# A nanobody against a PRC-barrel protein

The surface this nanobody covers belongs to a PRC-barrel domain containing protein from Dactylosporangium. It combines a loop running into a helix with neighbouring aliphatic and aromatic side chains.

Target: MFTDPYQVWQWRTGTDTAVATGTRDLGGFRVEAADRFVGTVDDSSSVLGTTCLVVDNDPWIPGRKMILPAGTVDDVDCAGRTVHLDRTSDQIRESPDYDPTTFARPHYYDQVAHYFAGTYRR

Starting nanobody: EVKLVESGGGLVQPGGSLRLSCAASGSTSIPIAMGWYRQTPGKQRDLVADILSSGTANYGDSVKGRFTISRDNTKNTVYLQMNSLKPEDTAVYYCYGFLKGPIFYWGQGTQVTVSS

Residues are numbered sequentially along each chain, without an antibody numbering scheme. All structures, and all verdicts on binding, come from computation rather than measurement. Each mutant is built on and compared with the best design so far, the reference.

## CDR3 beside the target's loop and helix

In our computational screen, the binder mutation F104→N is predicted to weaken binding greatly. The CDR3 phenylalanine lies against the target's A104, R105, P106 and Y109, and the mutant has no reliable binding pose. A small polar amide is probably a poor substitute for that broad, nonpolar ring.

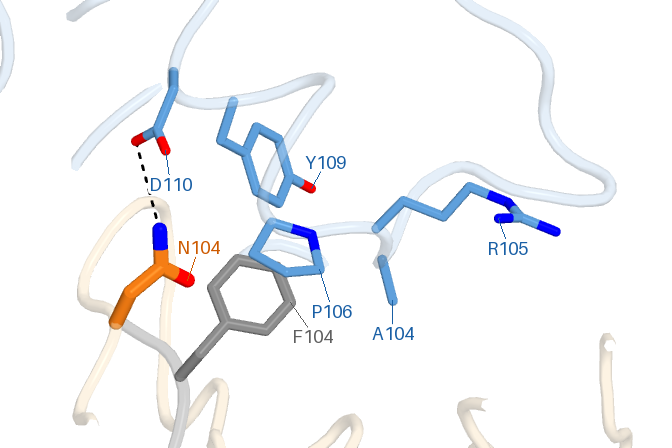
F104→N beside the target's A104, R105, P106 and Y109, with the old side chain gray, the new one orange and target residues blue. The close-ups each come from a single predicted structure, whose polar contacts are dashed; some don't hold up in repeat predictions, and the text doesn't count them.

Predicted binding after F104→V deteriorates sharply, again with no dependable pose. Valine is hydrophobic but short and branched, so it likely cannot span the target's P106 and Y109 as the ring does.

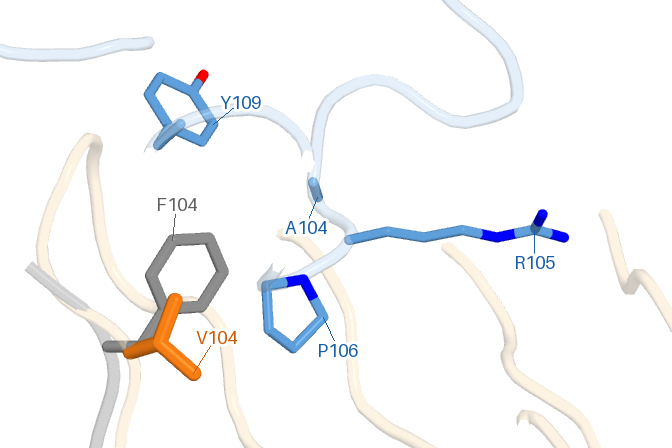
F104→V with the target's A104, R105, P106 and Y109.

F98→W leaves the binder's modelled hold much looser. Its F98 rests on the target's F103, A104 and Y109. With tryptophan the complex cannot be placed with confidence, perhaps because the double ring is too bulky.

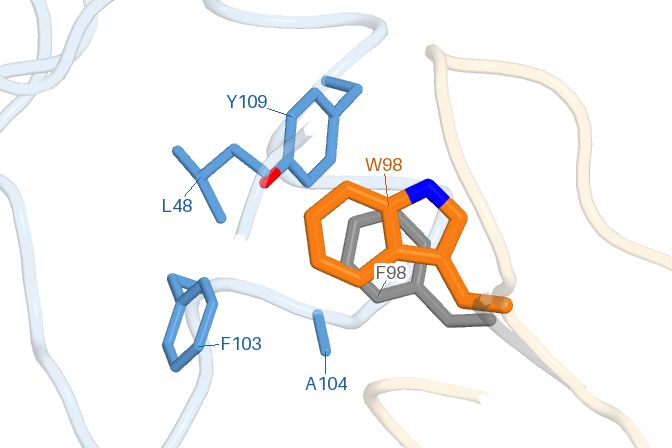
F98→W among the target's L48, F103, A104 and Y109.

Given F104→Y, computed binding drops steeply and the pose becomes uncertain. Tyrosine keeps the ring and adds only a hydroxyl, which may lack room or a hydrogen-bond partner. Together with asparagine and valine, it suggests that this site selects for both shape and nonpolar character.

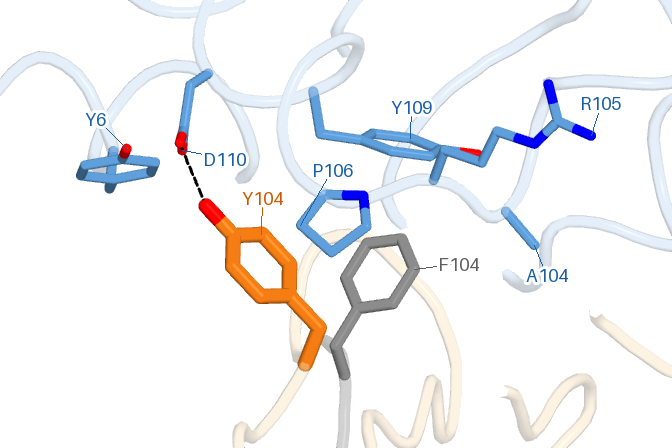
F104→Y near the target's Y6, P106, Y109 and D110.

## CDR2 and the middle of CDR3

Under D50→E, L52→F and G101→Y, the interface is expected to become far weaker. In the reference, the binder's D50 forms a salt bridge with the target's R105, and its L52 grazes the target's P100 and T101. Its G101 hydrogen-bonds to the target's L48, backbone to backbone. All these side chains grow, so crowding is plausible, but no trustworthy pose emerges and no single mutation can be blamed.

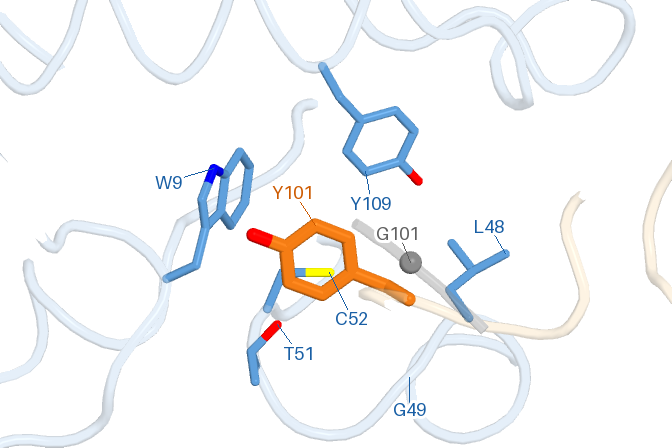
G101→Y near the target's W9, L48 and G49, with the mutant laid onto the reference's pose.

Once Y96→W, G101→L and F104→H are made, the binder is predicted to grip far more loosely, without settling into a credible pose. The mutations put at risk its Y96 hydrogen bond to the target's A104 backbone, its G101 backbone pairing and its F104 packing. Their separate effects are unknown.

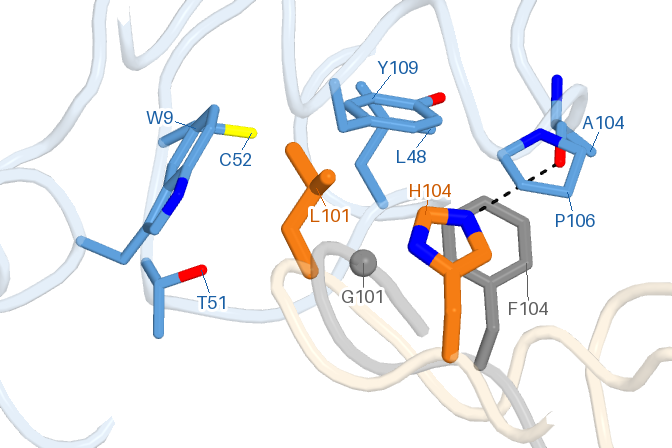
G101→L and F104→H with the target's L48, A104, P106 and Y109.

Our screen predicts that P102→W strengthens binding greatly. The binder's proline touches the target's W9 and Y109, and tryptophan keeps both while reaching C52 and Y108. The large indole probably fills an aromatic pocket that proline only partly occupies. Elsewhere, the binder's T56 meets the target's T101, while its F98 loses the target's Y109 and its F104 loses the target's A104. This mutant becomes the reference.

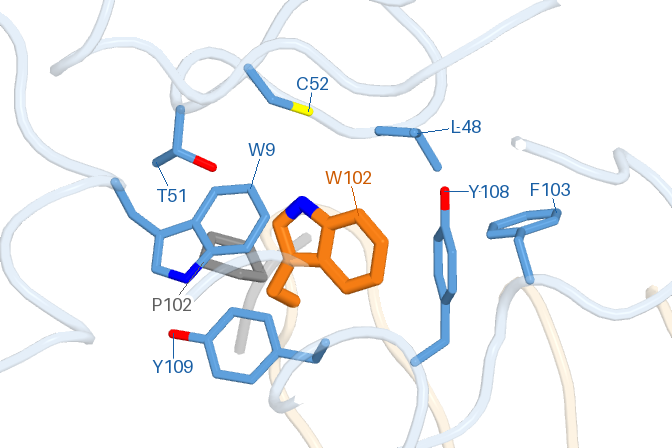
P102→W among the target's W9, C52, Y108 and Y109.

After I32→L, D50→Y and N58→L, modelled binding improves, and all three are carried forward. The binder's CDR1 residue 32 shifts from the target's F103 to V47. Its Y50 gives up the salt bridge, instead hydrogen-bonding to the backbone of the target's T101, T102 and A104 and lying against T102, A104 and R105. Its L58 trades a hydrogen bond to the target's T101 backbone for packing on T102.

The binder's L52 also settles against the target's F103, while its T56 and F104 lose the target's T101 and R105, respectively. A closer fit along the loop may outweigh the lost charge pair, though the gain belongs to the mutations as a set.

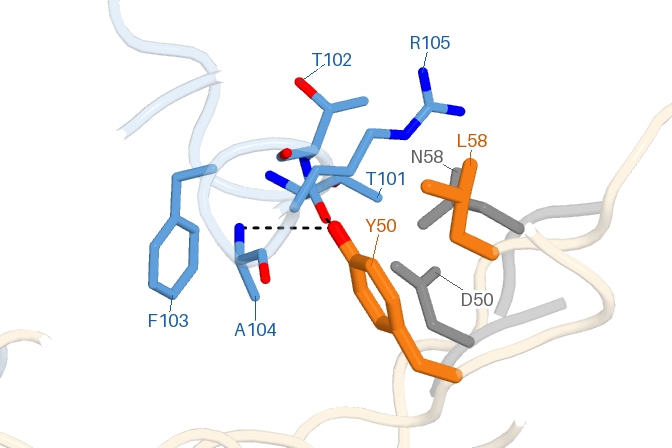
D50→Y and N58→L along the target's T101 to R105.

Y50→E leaves the predicted hold much looser, with no convincing pose. Glutamate could in principle pair with the target's R105, as aspartate did, but it cannot reproduce tyrosine's ring packing and may be poorly placed for the backbone hydrogen bonds. A complementary charge alone appears insufficient.

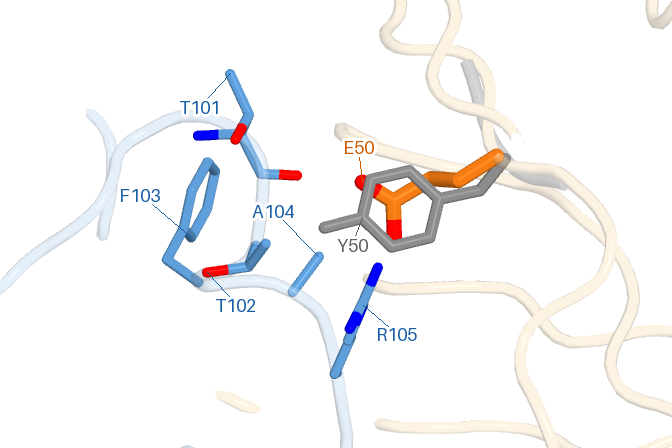
Y50→E beside the target's T101, T102, A104 and R105.

Given W102→S, expected binding falls steeply. The binder's tryptophan contacts the target's W9, L48, C52, Y108 and Y109 in this reference, whereas the serine mutant has no well-defined pose. A small polar side chain presumably leaves the pocket empty.

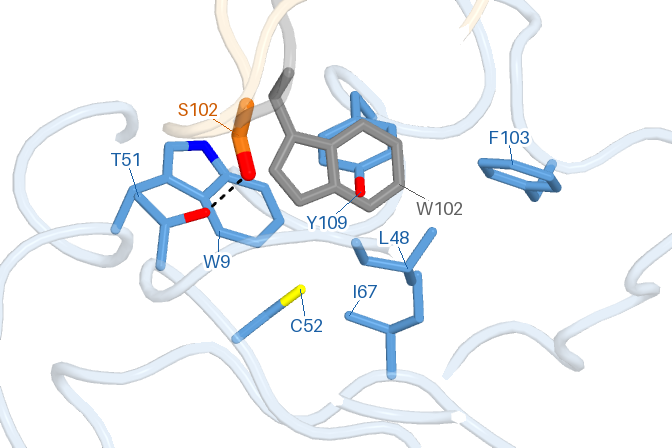
W102→S with the target's W9, L48, C52 and Y109.

## Around the target's V47 and L48

Under K100→G, the computed interface becomes weaker. The binder's lysine lies against the target's V47 and G49, while glycine only brushes V47 and L48. A new hydrogen bond from the binder's W102 to the target's T51 does not compensate. Removing the side chain entirely probably costs packing and makes CDR3 more flexible.

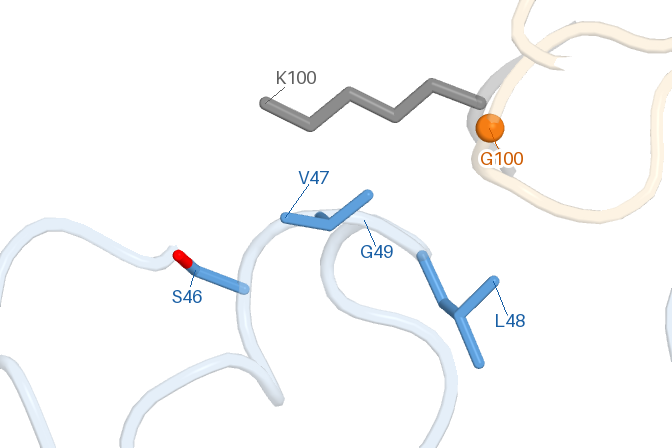
K100→G beside the target's S46 to G49.

Once K100→A is made, the binder is predicted to grip more tightly, and this mutant becomes the reference. Alanine exchanges lysine's contacts with the target's V47 and G49 for one with L48, which the binder's W102 no longer touches. A methyl group may suit this nonpolar spot better than a long, charged chain, while restraining the backbone more than glycine does.

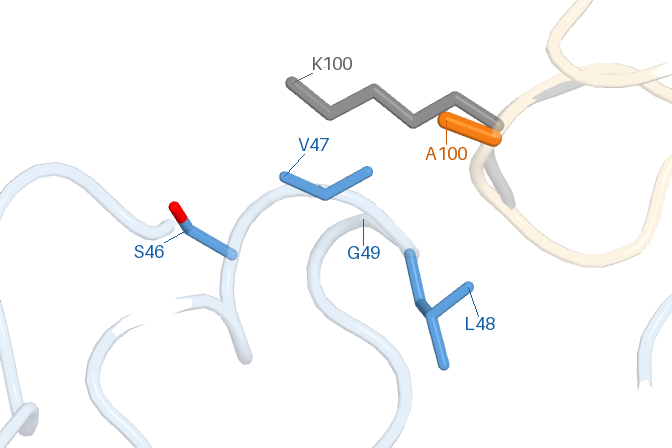
K100→A next to the target's V47, L48 and G49.

## Across CDR2 and CDR3

In our screen, L52→F, L58→H and W102→P together are predicted to weaken binding greatly. In the reference, the binder's L52 leans on the target's F103, its L58 on the target's T102, and its W102 on the aromatic pocket. With no reliable pose, this mutant alone cannot show which disruption matters most.

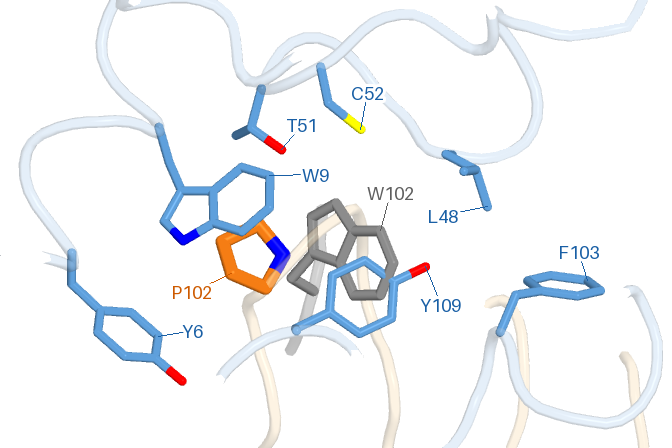
W102→P near the target's W9, T51, C52 and Y109.

After L52→F alone, modelled binding deteriorates sharply and the pose is again uncertain. Leucine fits against the target's F103, where a larger, rigid ring may not. This mutation could have been enough to undermine both combinations containing it, although the earlier one had a different reference.

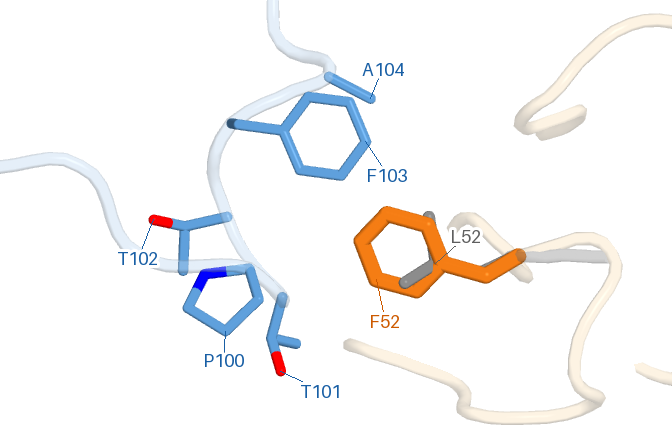
L52→F beside the target's P100 to A104, with the mutant laid onto the reference's pose.

Y96→L leaves the expected hold far looser, with no dependable pose. The binder's tyrosine hydrogen-bonds to the target's A104 backbone and rests on P106. Leucine has neither the hydroxyl nor the flat ring, so it probably serves both roles poorly.

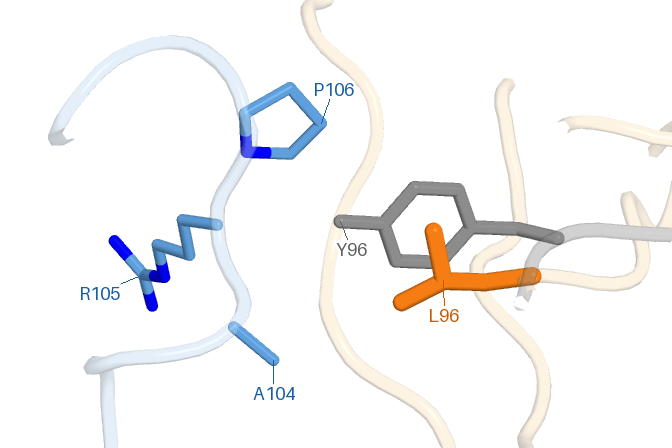
Y96→L with the target's A104, R105 and P106.

Given W102→P alone, predicted binding drops steeply. Proline touches the target's W9 and T51 but misses C52, Y108 and Y109. The binder's F98 regains the target's Y109, and its F104 regains the target's A104 and R105. Its Y50, however, loses its hydrogen bonds to the target's T102 and A104 backbone and its packing on T102. Filling the pocket thus seems to help seat CDR2 as well.

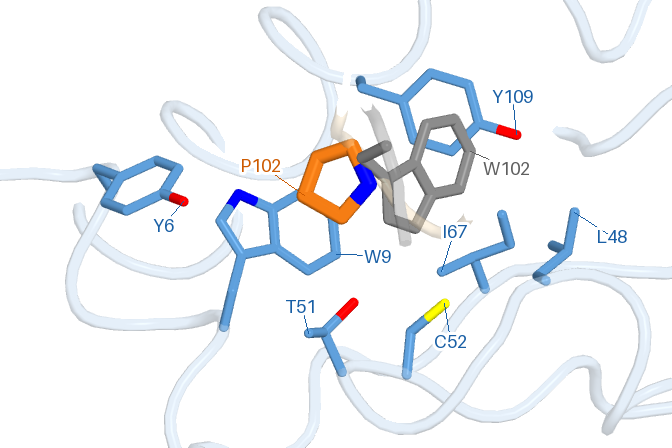
W102→P among the target's W9, T51, C52 and Y109.

## What the target asks of a binder

The best design carries I32→L, D50→Y, N58→L, K100→A and P102→W. It has a confidently modelled interface and is predicted to bind far better than the starting nanobody.

Final nanobody: EVKLVESGGGLVQPGGSLRLSCAASGSTSIPLAMGWYRQTPGKQRDLVAYILSSGTALYGDSVKGRFTISRDNTKNTVYLQMNSLKPEDTAVYYCYGFLAGWIFYWGQGTQVTVSS

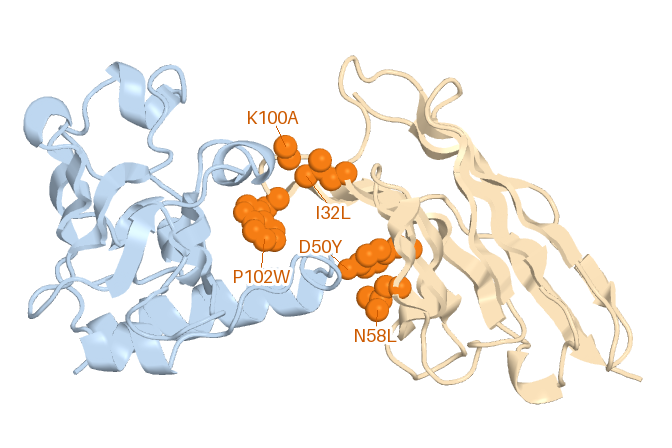
The final complex, with the target pale blue, the binder pale orange and side chains that differ from the start as orange spheres.

The predictions favor a large aromatic, tryptophan, at binder position 102, facing the target's W9, C52, Y108 and Y109. They favor phenylalanine at binder positions 98 and 104, against the target's F103 and A104 and its P106 and Y109, respectively. Tyrosines at binder positions 50 and 96 combine ring packing with hydrogen bonds to the target's loop backbone.

Compact nonpolar side chains complete the interface: alanine at binder position 100 against the target's L48, and leucine at 52 against the target's F103. The binder's L32 and L58 succeed only as tested, alongside its Y50. Its G101 keeps a backbone hydrogen bond to the target's L48, but was never changed alone.

On the binder, the predictions argue against enlarging 52 or 98, shrinking 102, or replacing F104, even with tyrosine. They also disfavor glutamate at 50, leucine at 96 and glycine at 100.